# A minibinder for an addiction module antidote protein

Here is our target, an addiction module antidote protein from Gammaproteobacteria: MQSPEEVASYLNEALEDGDEALLLVALRRVAKNYPGGIRGLSNDLEMNRSSLNNALAPGGNPTIKTLRKIVDQLGYEIQLVPKQRNDHAEIT

And here is the 90-residue binder we start from: RRYTFRLPKPSALAKGKRGDSDADAIEVTATASELISIYEQLSRFFRSLRELVRSSGASRPLRRLVLRAEIYMLDGLEDALARVAADAAQ

This is the structural model for those sequences.
């Protein structure tokens, strides 16, 4: 993983794919580079380590709340962009 | 000393598949040092390929295919490396 912009582009491309398993594996790879790895991330989230591993497994199905917590801790934000708009995507 | 692990077949990657089934995966045997070398080489290859397809204006389907291949291949190799590290610690 490289710069935050490169990581965000990486995750957004996975999201655009529409394959939830791909997104979870992509997040898992990002999480492996978090300080202390998956263990460090689970500690900082105050999550059960098995719960975090299950959420990011290829067959995982995390709740929206869980997904938000993970993404926020990794330093990113989820935004909705209107389909077929090209010039006015909201960015924060 | 030698580790057997599975990687997605090229045909599976071309279809955007992870290679979870025996039909979609190839079995590879390598030493720890060979596995580390394979991982480093493929990491550099996929990073370069992703950058190439972005800079060349490749179509979105092609960029997605490259991204899928990178994610599935490297995640699998990272799991194999974790097994090697666990064995060495035992």
């Amino acid at each position: 993983m490289q710069s935050p912009e490169e990581v965000a582009s990486y995750l957004n491309e996975a999201l655009e794919d529409g394959d939830e398993a791909l997104l979870l594996v992509a997040l898992r790879r990002v999480a492996k580079n978090y300080p202390g790895g998956i263990r460090g991330l689970s500690n900082d989230l105050e999550m059960n380590r098995s719960s975090l591993n299950n959420a990011l497994a290829p067959g995982g199905n995390p709740t929206i709340k869980t997904l938000r917590k993970i993404v926020d801790q990794l330093g990113y934000e989820i935004q909705l962009v209107p389909k077929q708009r090209n010039d006015h995507a909201e960015i924060t | 000393r030698r580790y057997t692990f599975r990687l997605p077949k090229p045909s599976a990657l071309a279809k955007g598949k992870r290679g979870d089934s025996d039909a979609d995966a190839i079995e590879v045997t390598a030493t720890a040092s060979e596995l580390i070398s394979i991982y480093e080489q493929l990491s550099r290859f996929f990073r370069s390929l992703r950058e190439l397809v972005r800079s060349s204006g490749a179509s979105r389907p092609l960029r997605r295919l490259v991204l899928r291949a990178e994610i599935y291949m490297l995640d699998g190799l990272e799991d194999a490396l974790a097994r090697v590290a666990a064995d060495a610690a035992q």

The site is mostly helical. The target's Y10, A14, L22, V25 and A26 form a hydrophobic patch, with acidic E13, E16, D17 and D19 on one side and basic R28, R29 and K32 on the other. The binder lays helix 3 across it, with helix 2 alongside.

All structures and binding effects here are model predictions, not experimental findings. Each step changes the template, meaning the best binder so far, and is compared with it.

## The charged flanks

We begin with R60→M/D79→N, and predicted affinity is lower. In the template, both on helix 3, R60 only grazes the target's E16, while D79 forms salt bridges with the target's R28 and K32. The variant has no reliable pose. Neutralizing D79 is a plausible cause, but we cannot separate the changes.

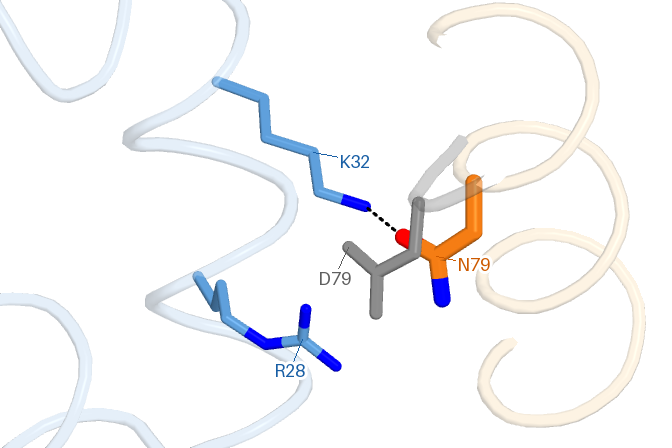
D79→N beside the target's R28 and K32, with the old side chain gray, the new one orange and target residues blue. Dashes in these pictures mark polar contacts in a single prediction; a bond that most other predictions lack is treated as absent in the text.

Next, L74→R/E78→R is computed to be unfavorable. The template's L74 rests against the target's R29, and its E78 pairs with the target's R29 and K32. No convincing pose emerges, perhaps because the arginines bring positive charge to an already positive surface.

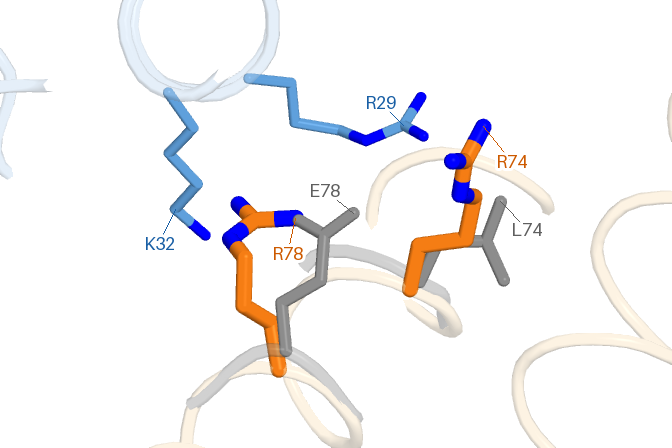
L74→R/E78→R laid onto the template's pose, near the target's R29 and K32.

## The hydrophobic center

With L67→F/I71→V, predicted affinity is much higher. F67 keeps leucine's contacts with the target's Y10, E13 and A14 and also reaches L22. A turn along the helix, V71 retains the target's Y10, L22 and V25 but lets go of A26. Binder D75 also gains a backbone hydrogen bond with the target's K32. A larger ring beside a smaller branched residue may fit the patch better, though the credit belongs to the pair. This becomes the template.

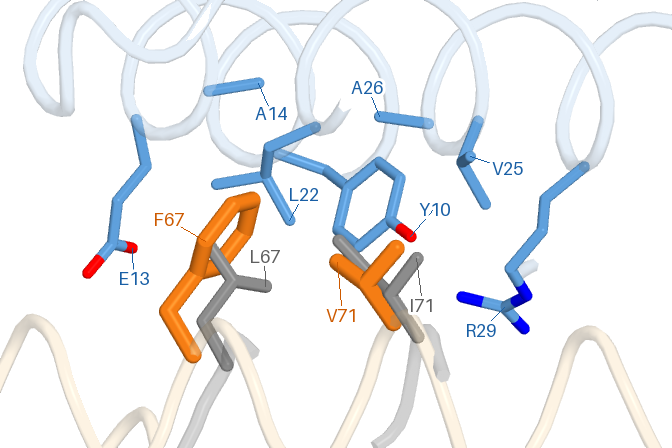
L67→F/I71→V among the target's Y10, E13, A14, L22, V25 and A26.

V71→P/L74→G is computed to be strongly unfavorable. These positions supply packing against the target's hydrophobic patch and R29, and the variant cannot be placed with confidence. Proline and glycine both tend to destabilize helices, so helix 3 itself may suffer.

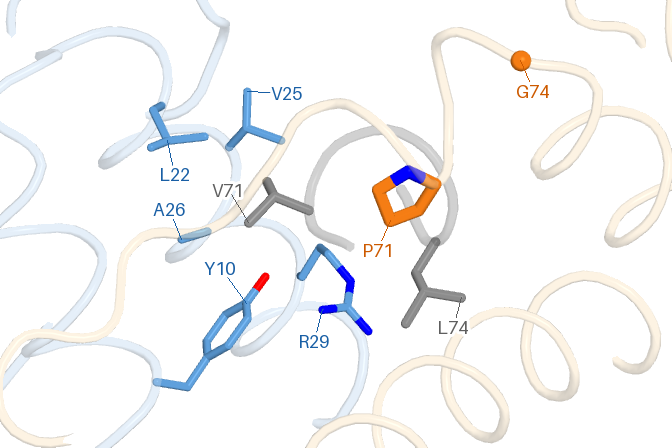
V71→P/L74→G laid onto the template's pose, facing the target's Y10, L22, V25 and R29.

For V71→W/Y72→F, predicted affinity is about the same, although the pose shifts. W71 leaves valine's patch to lie against the target's R28 and R29, and F72 loses tyrosine's contact with the target's L22. Binder R54 gains a salt bridge to the target's E16, while binder R64 loses one to D17. The rearrangement seems to be an even trade, and we keep the template.

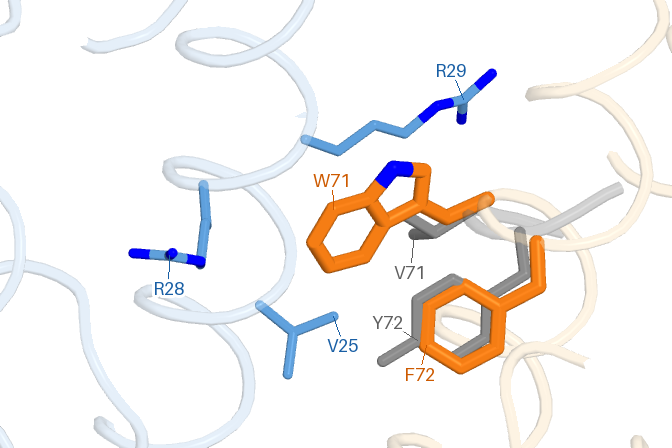
V71→W/Y72→F near the target's V25, R28 and R29, with the old binder laid onto the new pose.

## Helices 2 and 3 along the site

Predicted affinity is much lower with R47→F/L74→E. The template's R47, on helix 2, just brushes the target's Q2 and E6, and its L74 lies against the target's R29. Glutamate might seem a natural partner for that arginine, yet no dependable pose results. Losing leucine's nonpolar surface could matter, as could losing R47's charge.

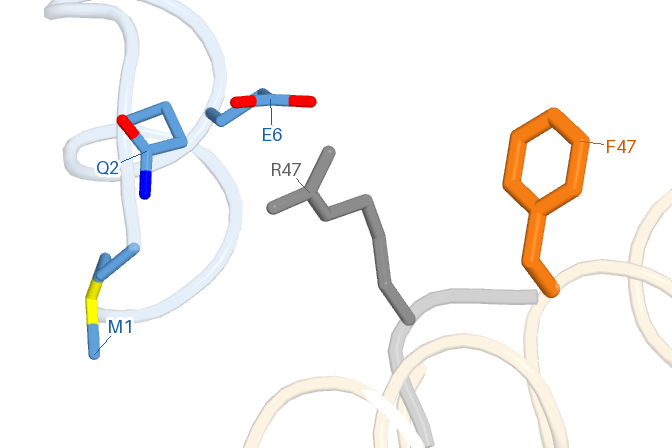
R47→F laid onto the template's pose, near the target's M1, Q2 and E6.

R60→F/E78→D is computed to be roughly neutral. F60 settles against the target's E16, where arginine had no steady contact, and binder R63 gains a salt bridge there. The shorter D78 still pairs with the target's R29 but loses K32, as does binder D75. Gains on one flank may offset losses on the other. The template stays.

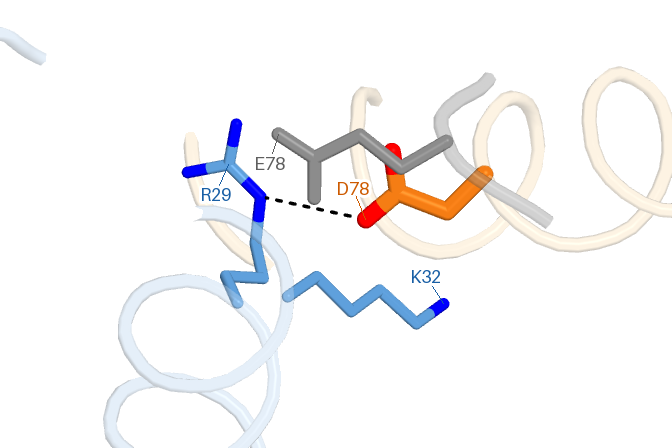
E78→D beside the target's R29 and K32.

Now R50→A/V71→I, which is computed to be very unfavorable. Alanine on helix 2 gives up R50's packing on the target's Y10 and its salt bridge to E13. I71 touches the same residues as valine, but binder D75 loses its hold on the target's R29 and K32. Either the missing arginine or the extra bulk could be responsible.

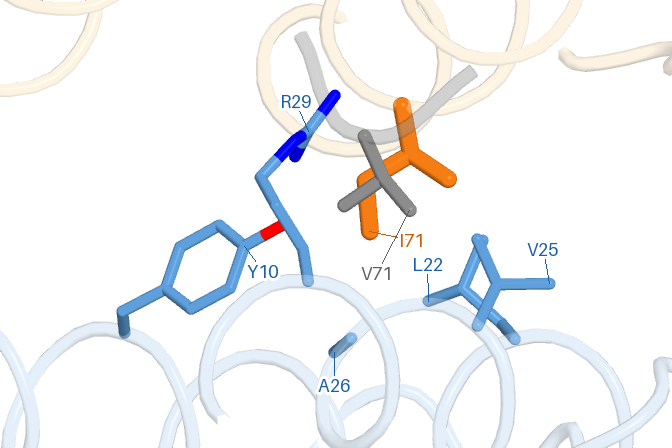
V71→I facing the target's Y10, L22, V25, A26 and R29.

## The scaffold and the center of the site

L7→I/I36→P, in strand 1 and helix 2, gives higher predicted affinity. Neither position holds a steady target contact before or after. Binder V71 now reaches the target's A26, while binder R68 loses its salt bridge to D19 and binder D75 its backbone hydrogen bond to K32. These contacts do not clearly explain the gain, which may come through the fold. We carry both changes forward.

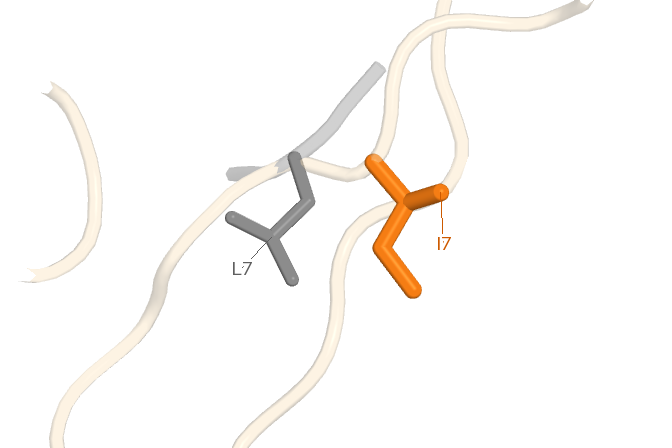
L7→I with the old binder laid onto the new pose and no target residue close enough to draw.

With V71→A/E78→D, predicted affinity is lower. Alanine only skims the target's Y10, L22 and V25, which valine packed against. D78 keeps the target's K32 but loses R29. Since E78→D appeared in a neutral step earlier, an underfilled patch is the likelier cause, though this remains an inference.

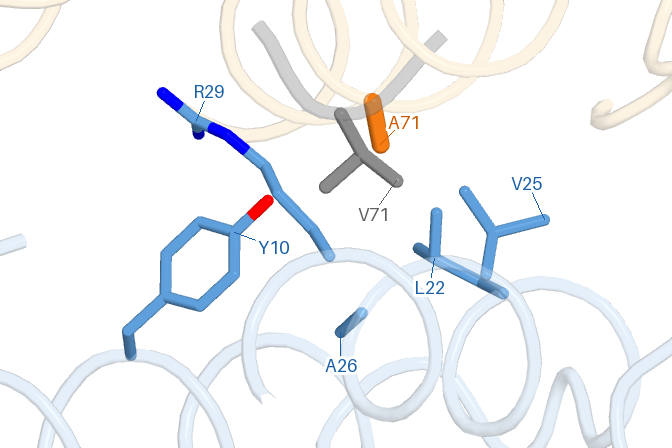
V71→A facing the target's Y10, L22, V25, A26 and R29.

A25→S, in the binder's strand 2, is computed to be strongly unfavorable. This alanine has no steady target contact, yet the serine variant lacks a reliable pose. The contacts offer no explanation; perhaps a polar group here disturbs the fold.

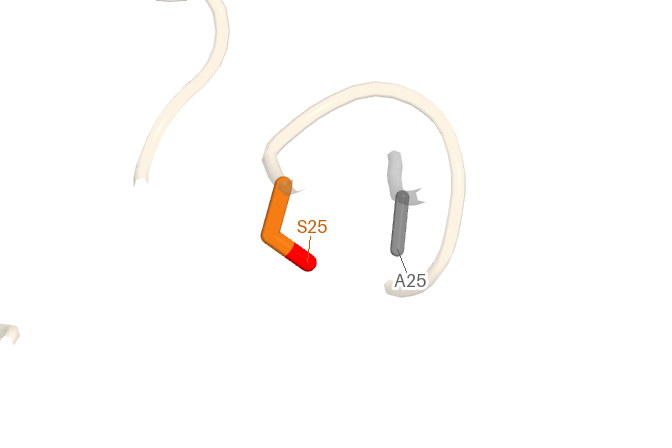
A25→S laid onto the template's pose, with no target residue close enough to draw.

F45→L, in helix 2, is computed to be favorable. Neither side chain steadily touches the target, and binder R54 loses a hydrogen bond to the target's S9. Contacts do not account for this result, though leucine might help the helices settle together. This is our new template.

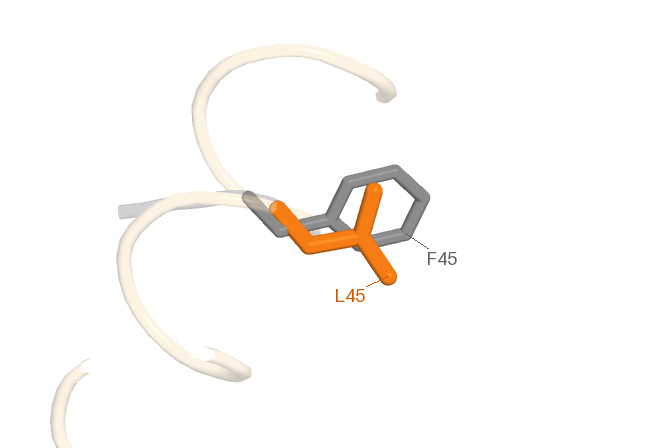
F45→L, with no target residue close enough to draw.

## The middle of helix 3

For V71→I/D75→N, predicted affinity is far lower. I71 loses valine's contact with the target's A26. The template's D75 packs against the target's V25 and R29 and forms salt bridges with R28 and K32, whereas neutral N75 keeps only V25 and a hydrogen bond to R28. Lost charge pairing is a reasonable suspect, but isoleucine may contribute.

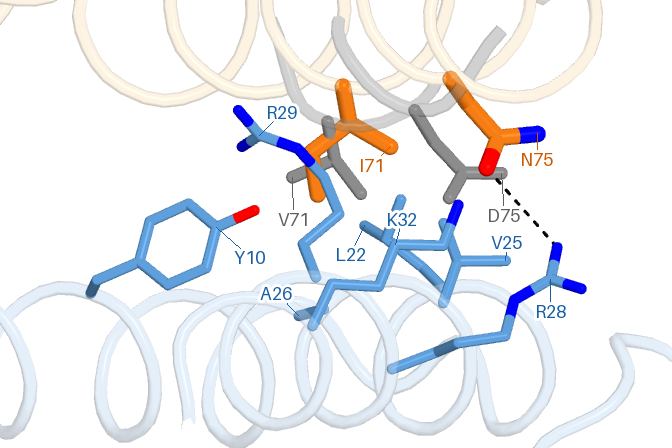
V71→I/D75→N near the target's Y10, L22, V25, R28, R29 and K32.

D75→W on its own is computed to be highly unfavorable. Tryptophan lies against the target's V25 and P58, and the salt bridges to R28 and K32 disappear. A new bridge from binder E70 to the target's R29 evidently does not compensate. This position appears to need a compact acid.

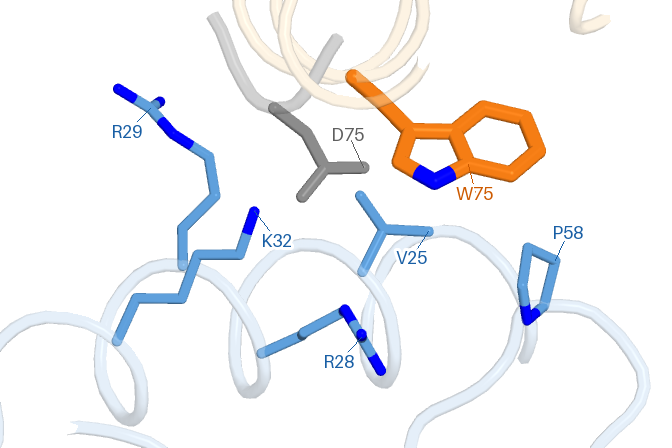
D75→W among the target's V25, R28, R29, K32 and P58.

Predicted affinity is much lower with A25→E/F67→I. I67 keeps the target's Y10, E13 and A14 but falls short of L22, which the ring reached. Binder E25 makes no steady target contact. Serine at that position already fared badly, so we cannot blame the lost ring alone.

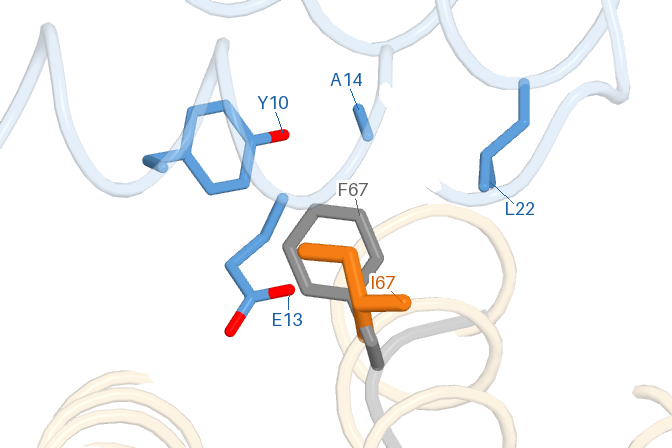
F67→I against the target's Y10, E13, A14 and L22.

V71→T leaves predicted affinity essentially unchanged. Threonine has nearly valine's shape, keeps the packing on the target's L22, V25 and A26, and hydrogen-bonds to Y10. That bond may repay the cost of burying a hydroxyl. Valine stays in the template.

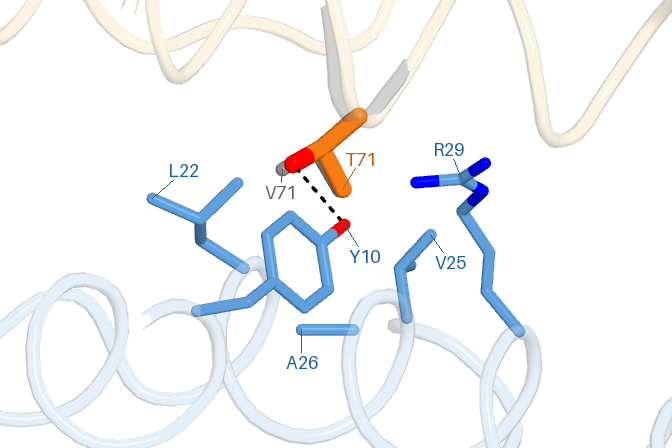
V71→T facing the target's Y10, L22, V25, A26 and R29.

## What this target wants

The best design carries L7→I/I36→P/F45→L/L67→F/I71→V. Its modelled interface is confident, and its predicted affinity is much higher than at the start: RRYTFRIPKPSALAKGKRGDSDADAIEVTATASELPSIYEQLSRLFRSLRELVRSSGASRPLRRLVFRAEVYMLDGLEDALARVAADAAQ

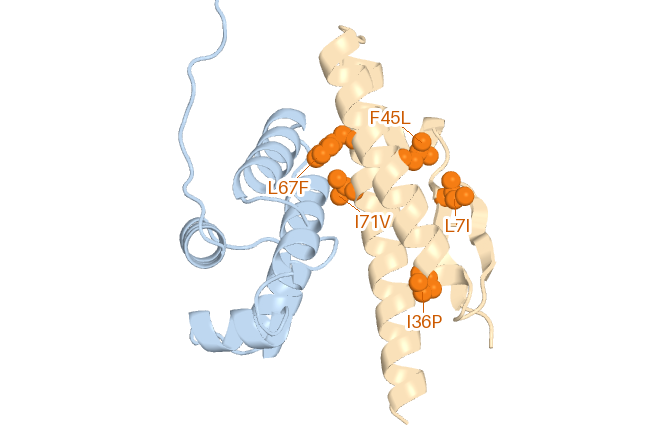
The final complex, with the target pale blue, the binder pale orange and side chains that differ from the start as orange spheres.

The predictions favor a helix with a nonpolar center and charges opposite to each flank of the site. At the center, they favor binder F67 together with a small branched residue at 71, valine or threonine, with Y72 and L74 packing alongside. Binder D75, E78 and D79 meet the target's R28, R29 and K32, with the clearest evidence for D75. On the other flank, binder R64 and R68 pair with the target's D17.

The predictions argue against removing or reversing the acidic charges, putting helix breakers in helix 3, or making binder position 25 polar. Alanine and isoleucine at 71 also look risky, although each fared poorly only alongside another change. Away from the interface, they favor keeping the binder's A25 and L45, and I7 with P36.